# Designing an antibody Fv against a CpcD-like domain

The site on this CpcD-like domain-containing protein from Nostocales poses a mixed chemical problem. An aromatic-rich helix runs into a loop with exposed backbone, and charged and polar side chains lie on either side. A binder has to cover the hydrophobic surface while finding partners for the polar groups it takes away from water.

Target sequence: MTYLQALAEFFAWTFPWWGVCHLSFEPSSRTIYIHCQTPGRREAILKNATAIANLDIGVDRFIIIQPGYSDITIPHISRNTSF

Starting Fv: VH: QVQLQQSGPGLVKPSGTLSLTCAVSGASIGSIGNWSWVRQSPGRGLEWIGGISSNGNTLYSPSLKSRVTMSVDQPKNQFSLHLTSVTAADTAVYYCARREYPSEYWGQGTLVTVSS VL: DIQLTQSPSSLSVSVGDRVTITCRASQAIDKYLAWYQQKPGKAPKLLLYAASRLGSGVPSRFSGSGSGTDFTLTISSLQPEDFATYYCQHYSSGFFFGGGTKVEIK

The two are predicted to dock like this:
Amino acid sequence: MTYLQALAEFFAWTFPWWGVCHLSFEPSSRTIYIHCQTPGRREAILKNATAIANLDIGVDRFIIIQPGYSDITIPHISRNTSF
Amino acid sequence: QVQLQQSGPGLVKPSGTLSLTCAVSGASIGSIGNWSWVRQSPGRGLEWIGGISSNGNTLYSPSLKSRVTMSVDQPKNQFSLHLTSVTAADTAVYYCARREYPSEYWGQGTLVTVSS
Amino acid sequence: DIQLTQSPSSLSVSVGDRVTITCRASQAIDKYLAWYQQKPGKAPKLLLYAASRLGSGVPSRFSGSGSGTDFTLTISSLQPEDFATYYCQHYSSGFFFGGGTKVEIK
């Protein structure tokens, strides 16, 4: 099981409102992209932005991508321990 | 070990408010994960009532949304369920549960009877 | 909402039998399906998550398969302690349970 597969399973288990999400990682910007597969989940993800920002998993930001909507950038806040 | 201990009255009058508390030991209620209430009755089986995230955001089942609230008391390491305007249809065993990937922990269950 | 339909609703079986229980989702849920065992008077116990991953302390005679909409729980050789009710549960959009399958002694 890859790191991104494990992270995707963690997100699905932890945030049941998000629907199906696909994750990708861009090393040069240290960014994880969360690709929303289920329409209309953007608001549910936004409600959890603080929890996402506090994930201490070695990235600088998360970017939420949903077709038909502008991207959401959630910068990392290094105040919490890793999960 | 994470342990969930439930408390609250087992008898509630119709039109009253059902109130239950789940006390957590072995984990901080502020750690990442979610906390849920689930109920079970002979006629409806297992029914998710709603959940609360570590930062206090709530998500409720659409069928119960108008009557349910949940809250977190971080100093006491507890989370609570309130269900208003109860009827006999709300008679069930109520469970609290905690998801912390990849694990899940359940309270012992509380039978709540709605009766005059 | 995504509906889960379990079948069968009950089974009469003997110790040693291979047991298969199915769960169908009304919409695709990827692998985000869990299976639970429940005995009378007890809280549900997590058996499987992510369709096929064993929960902690769960015997290897329990297995799961499926992705998308069709999921299966299998008990390879039923033991006396496995007489219980089994529930599927998706966590793709909230936490919703199937109707249950009661596995009882023949």

All structures and outcomes here are computed, and no binding has been measured. Binder residues carry the prefix VH or VL, while unprefixed residues belong to the target. Numbering is sequential along each chain. Each mutant is built on and compared with the working design, the best one so far.

## CDR-L3, CDR-H2 and CDR-H3

VL G94D, in CDR-L3, appears to have no effect on predicted binding. The glycine makes a backbone hydrogen bond with P16, whereas the aspartate holds no consistent contact. This bond seems dispensable here, and the starting Fv remains the working design.

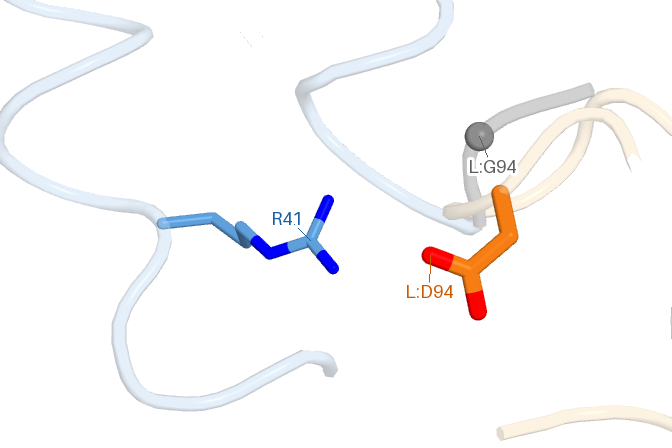
VL G94D near target R41, with the old binder overlaid on the new pose, the old side chain gray, the new one orange and the target blue. Only one of the repeated predictions is pictured each time, with dashes for its possible hydrogen bonds; the description keeps to bonds found in a majority of the models.

With VH S53Q in CDR-H2 and VH R99M in CDR-H3, predicted engagement of the target wanes sharply. The serine only grazes N48, and the arginine lies against W13, where its cation could interact favorably with the ring. The mutant has no reliable modelled pose, so neither mutation can be singled out. Both are dropped.

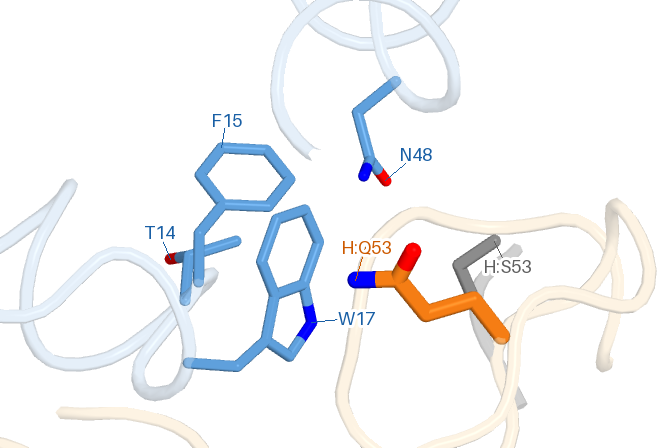
VH S53Q with target T14, F15, W17 and N48.

VH L59E, in CDR-H2, seems to enhance predicted affinity. The leucine rests on W17, and the glutamate keeps that contact while adding a salt bridge to K47. It probably suits this boundary because its methylenes can cover the ring while its charged tip reaches the lysine. The mutation joins the working design.

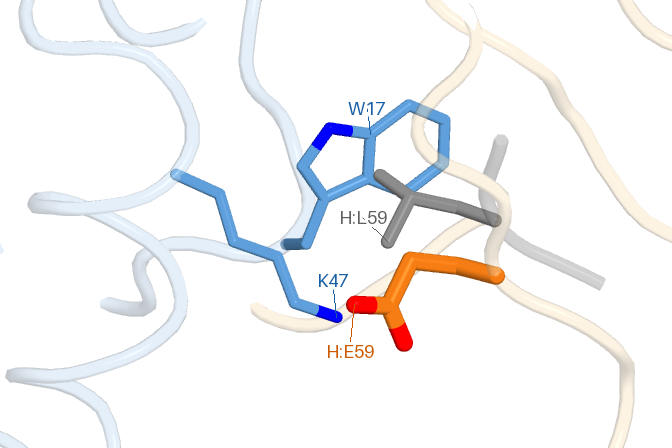
VH L59E with target W17 and K47.

VH S103T, in CDR-H3, is worth a look because it does not move predicted binding. Both residues hydrogen-bond to W13 through their backbone, which presumably leaves the extra methyl with little to do. The serine stays.

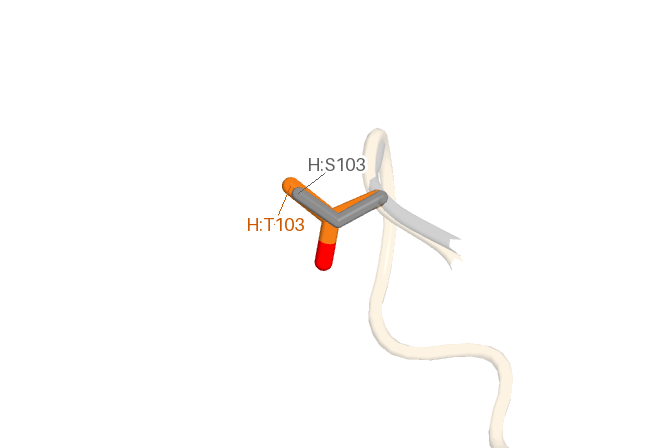
VH S103T, with no target residue near enough to be drawn.

If the binder acquires VL S92F, in CDR-L3, the complex is expected to be less stable. The serine's backbone bond with G19 gives way to one with V20, on which the phenyl ring also settles. Among other shifts, VL D30 leaves V20 and VH N34 loses its bond to the W13 backbone. The ring may disturb the loop pairing more than its new contacts repay, and it is not kept.

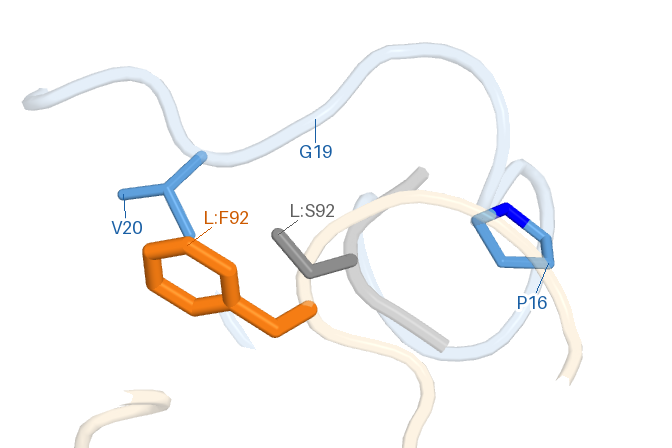
VL S92F with target P16, G19 and V20.

## CDR-H2 at N48 and CDR-L1 at V20

VH N55D likely gives a better binder than the working design, according to the prediction. The asparagine bonds to the K47 backbone, while the aspartate bonds to N48 and lies against A51. VH S53 also gains contact with W17. A carboxylate is a strong acceptor for an amide such as N48 and may also benefit from the nearby lysine. The mutation is carried forward.

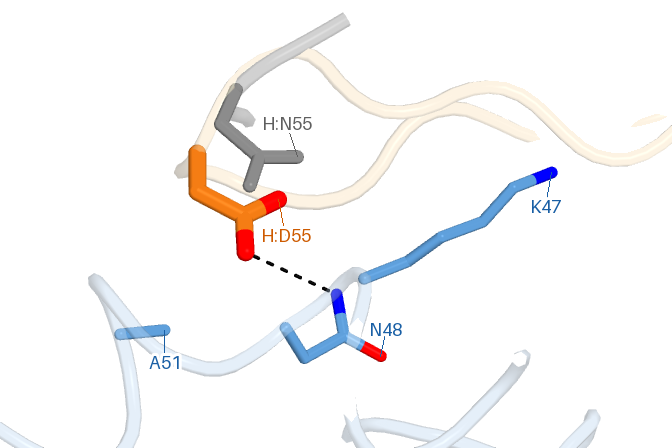
VH N55D with target K47, N48 and A51.

VH S53G together with VL D30Y appears to leave predicted binding unchanged. The serine by now contacts F15 and W17 and bonds to N48, whereas glycine merely brushes W17. In CDR-L1, tyrosine covers V20 as the aspartate does. Either both mutations are tolerated or their effects cancel, and neither is adopted.

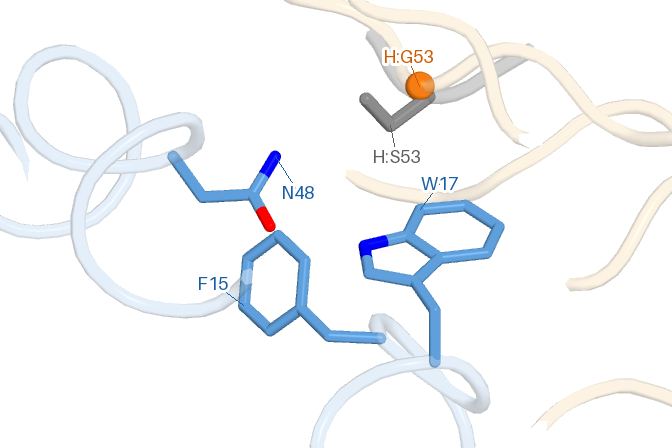
VH S53G with target F15, W17 and N48.

## The rings around W13

For the CDR-L3 mutant VL Y91K with VL S93N, predicted engagement falls steeply. The tyrosine lies against A12 and W13, the serine pairs with the P16 backbone, and the mutant yields no dependable pose. Placing a charge against this nonpolar patch is a plausible cost, but the pair cannot establish that. Both are discarded.

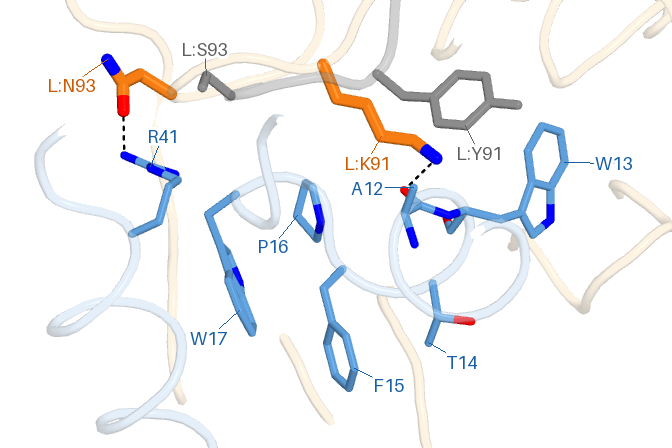
VL Y91K and VL S93N with target residues A12 through W17 and R41.

VL Y91V seems to diminish predicted affinity greatly. Where tyrosine covers A12 and W13, valine only skims A12 and P16. VL F95 picks up W17, but VL D30 loses V20 and VL G94 loses its bond with P16. Valine is probably too small to fill the space, so tyrosine stays.

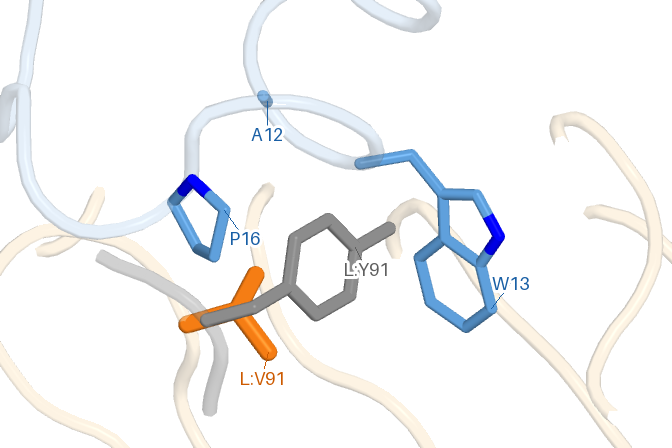
VL Y91V with target A12, W13 and P16.

VH Y101K with VL G94A merits attention because it severely impairs predicted binding. The CDR-H3 tyrosine bonds to E9 and lies across E9, F10 and W13, while lysine retains only F10 and forms no salt bridge with E9. The alanine loses the glycine's bond with P16, and VH S103 and VH D55 lose their contacts with W13 and A51, respectively. Since VL G94D is tolerated, the missing tyrosine is the likelier cause, though it is not isolated. Neither mutation is kept.

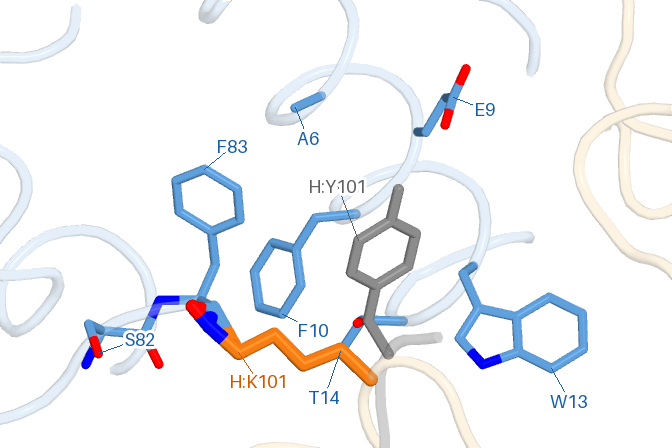
VH Y101K with nearby target residues, including E9, F10, W13 and T14.

Assuming the binder acquires VL Y91I, the modelled complex will be far less stable. Isoleucine reaches W13 but gives up A12. Despite light-chain gains at G19 and V20, heavy-chain contacts with F10, N48 and A51 slip. Taken with the valine and lysine mutants, this suggests that the position needs the reach and flat face of a ring. The tyrosine is retained.

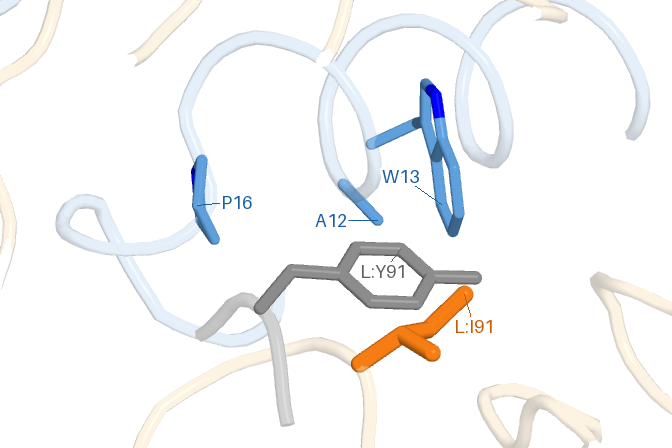
VL Y91I with target A12, W13 and P16.

## CDR-L1, CDR-H1 and their neighbors

VL I29L, in CDR-L1, is predicted to give a poorer binder than the working design. Isoleucine only brushes V20, and leucine has no lasting contact. VL Y32 gains E9, but the bonds from VH Y101 to E9 and VL G94 to P16 disappear, along with the VH D55 contact on A51. The isoleucine may act indirectly by shaping its loop, and it stays.

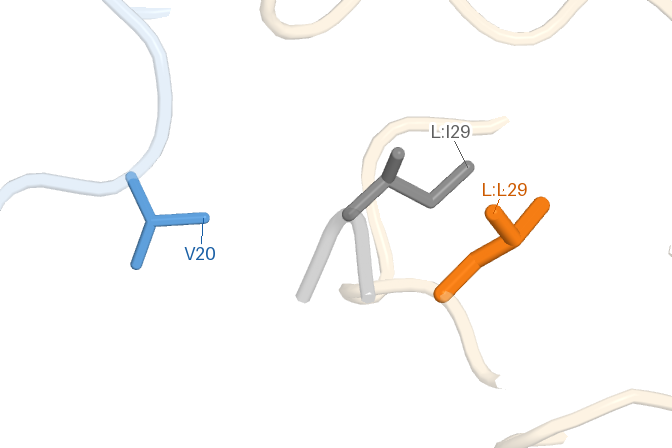
VL I29L with target V20.

VH G33S, in CDR-H1, appears not to affect predicted binding. Both residues sit at the fringe of T14. New contacts from VH I32 to L55 and from VH R99 to the W13 backbone bring no evident benefit, and the mutation is left out.

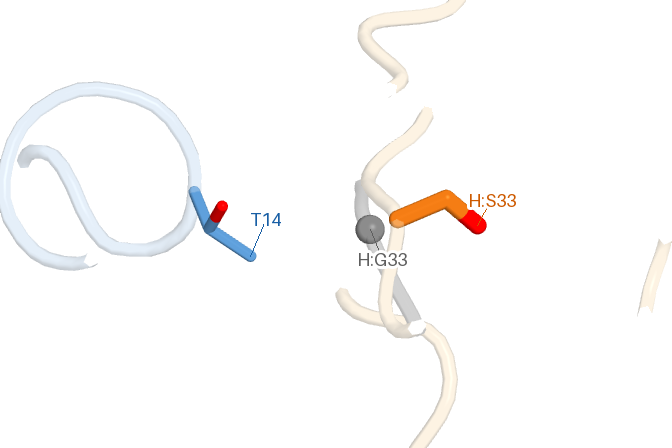
VH G33S with target T14.

Predicted engagement by the CDR-H1 mutant VH N34R weakens greatly. The asparagine bonds to the backbone of W13 and T14, while arginine lies over T14 and P16 and bonds to N48. Other residues gain contacts, but VH S53 loses W17 and N48, and VH I32 loses F10. A compact amide probably satisfies the end of the helix without crowding its neighbors, so asparagine remains.

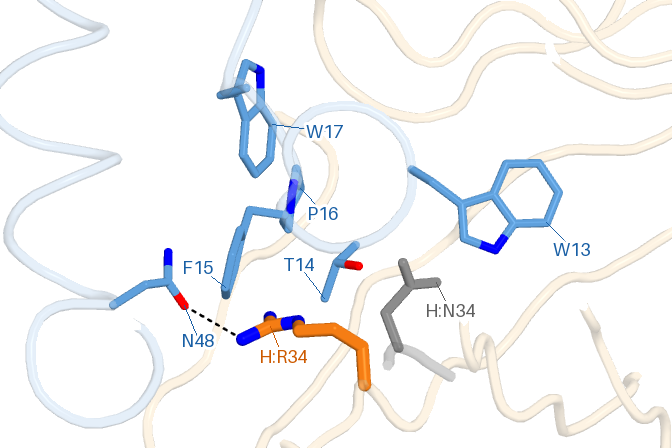
VH N34R with target residues W13 through W17 and N48.

VL D30T seems to lower predicted affinity. Aspartate rests on V20, which threonine hardly reaches, and the new VL Y32 contact with E9 does not compensate. Tyrosine keeps the V20 contact in the earlier neutral pair, so coverage may matter more than charge here. The aspartate stays.

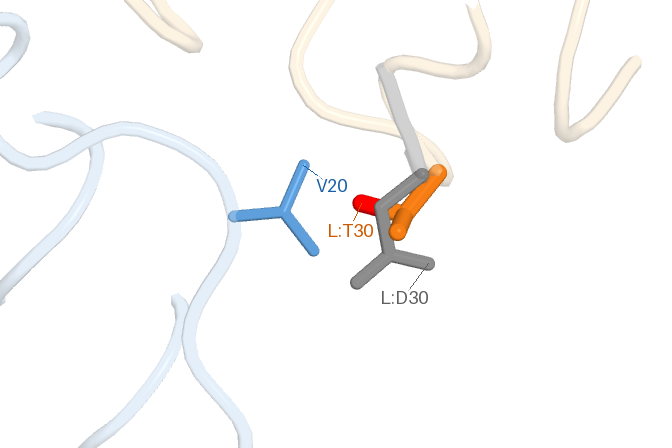
VL D30T with target V20.

VH I32L with VL A28L is of interest because predicted binding holds steady. The CDR-H1 leucine keeps the isoleucine's contact with F10 and adds T14, while VL position 28 remains at the edge of V20 with either side chain. Both places seem to accept leucine without clear reward, and neither mutation is adopted.

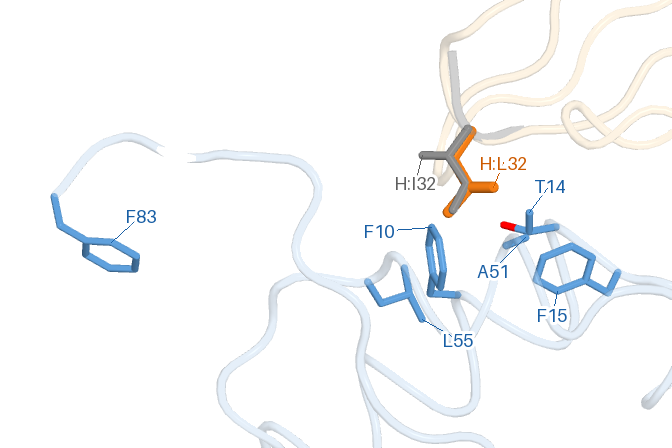
VH I32L with nearby target residues, including F10, T14, F15 and L55.

If the binder acquires VL Y32W and VL F95W, the complex is predicted to be more stable. In CDR-L1, the tyrosine contacts A12, whereas tryptophan spreads across A8, E9 and A12. In CDR-L3, tryptophan sits on P16 as phenylalanine does, and framework residue VH W48 gains W17. Broad rings plausibly suit the shallow surface over alanines and proline, although the credit cannot be divided between them. Both are carried forward.

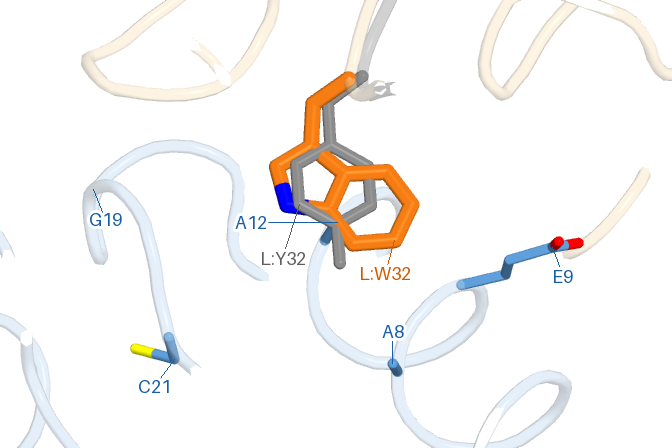
VL Y32W with target A8, E9, A12, G19 and C21.

## The assembled interface

The best design carries VH N55D, VH L59E, VL Y32W and VL F95W. It is predicted to bind far better than the starting Fv, and its interface is modelled with confidence.

Final Fv: VH: QVQLQQSGPGLVKPSGTLSLTCAVSGASIGSIGNWSWVRQSPGRGLEWIGGISSDGNTEYSPSLKSRVTMSVDQPKNQFSLHLTSVTAADTAVYYCARREYPSEYWGQGTLVTVSS VL: DIQLTQSPSSLSVSVGDRVTITCRASQAIDKWLAWYQQKPGKAPKLLLYAASRLGSGVPSRFSGSGSGTDFTLTISSLQPEDFATYYCQHYSSGWFFGGGTKVEIK

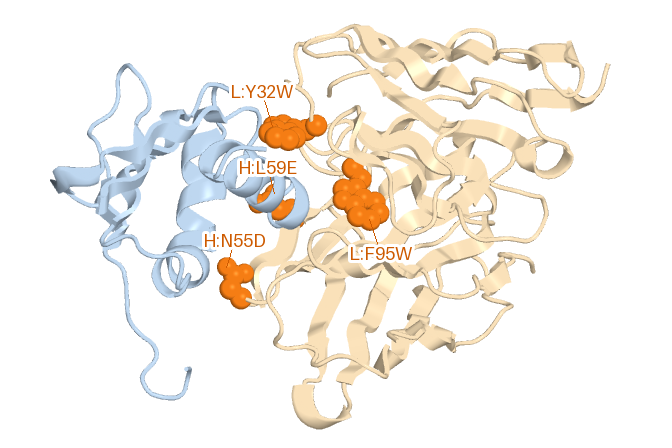
The final complex, with the target pale blue, the binder pale orange and the side chains that differ from the start shown as orange spheres.

## What this target wants

The predictions favor an aromatic enclosure for the helix bearing W13. VL Y91 covers A12 and W13, while VH Y101 spans E9, F10 and W13, with VH R99, VL L46 and VL Y49 also against W13. Tryptophans at VL 32 and VL 95, favored as a pair, cover the A8 to A12 face and P16.

Around this core, the predictions favor matched polar groups. VH E59 lies on W17 and pairs with K47, VH D55 bonds to N48, and the compact VH N34 meets the backbone of W13 and T14. VL K31 and VL R53 form salt bridges with E9, though neither is tested by mutation. Along the target's loop, the preference is for a small residue at VL 92, continued coverage of V20 from VL 30, and isoleucine at VL 29.

The modelled outcomes argue against branched aliphatic residues at VL 91, arginine at VH 34, phenylalanine at VL 92, threonine at VL 30 and leucine at VL 29. Lysine at VL 91 or VH 101, VH S53Q, VH R99M and VL S93N are also suspect, although each appears only in a double mutant. VH 33, VH 103 and VL 94 accept the single mutations tried, but offer no predicted gain.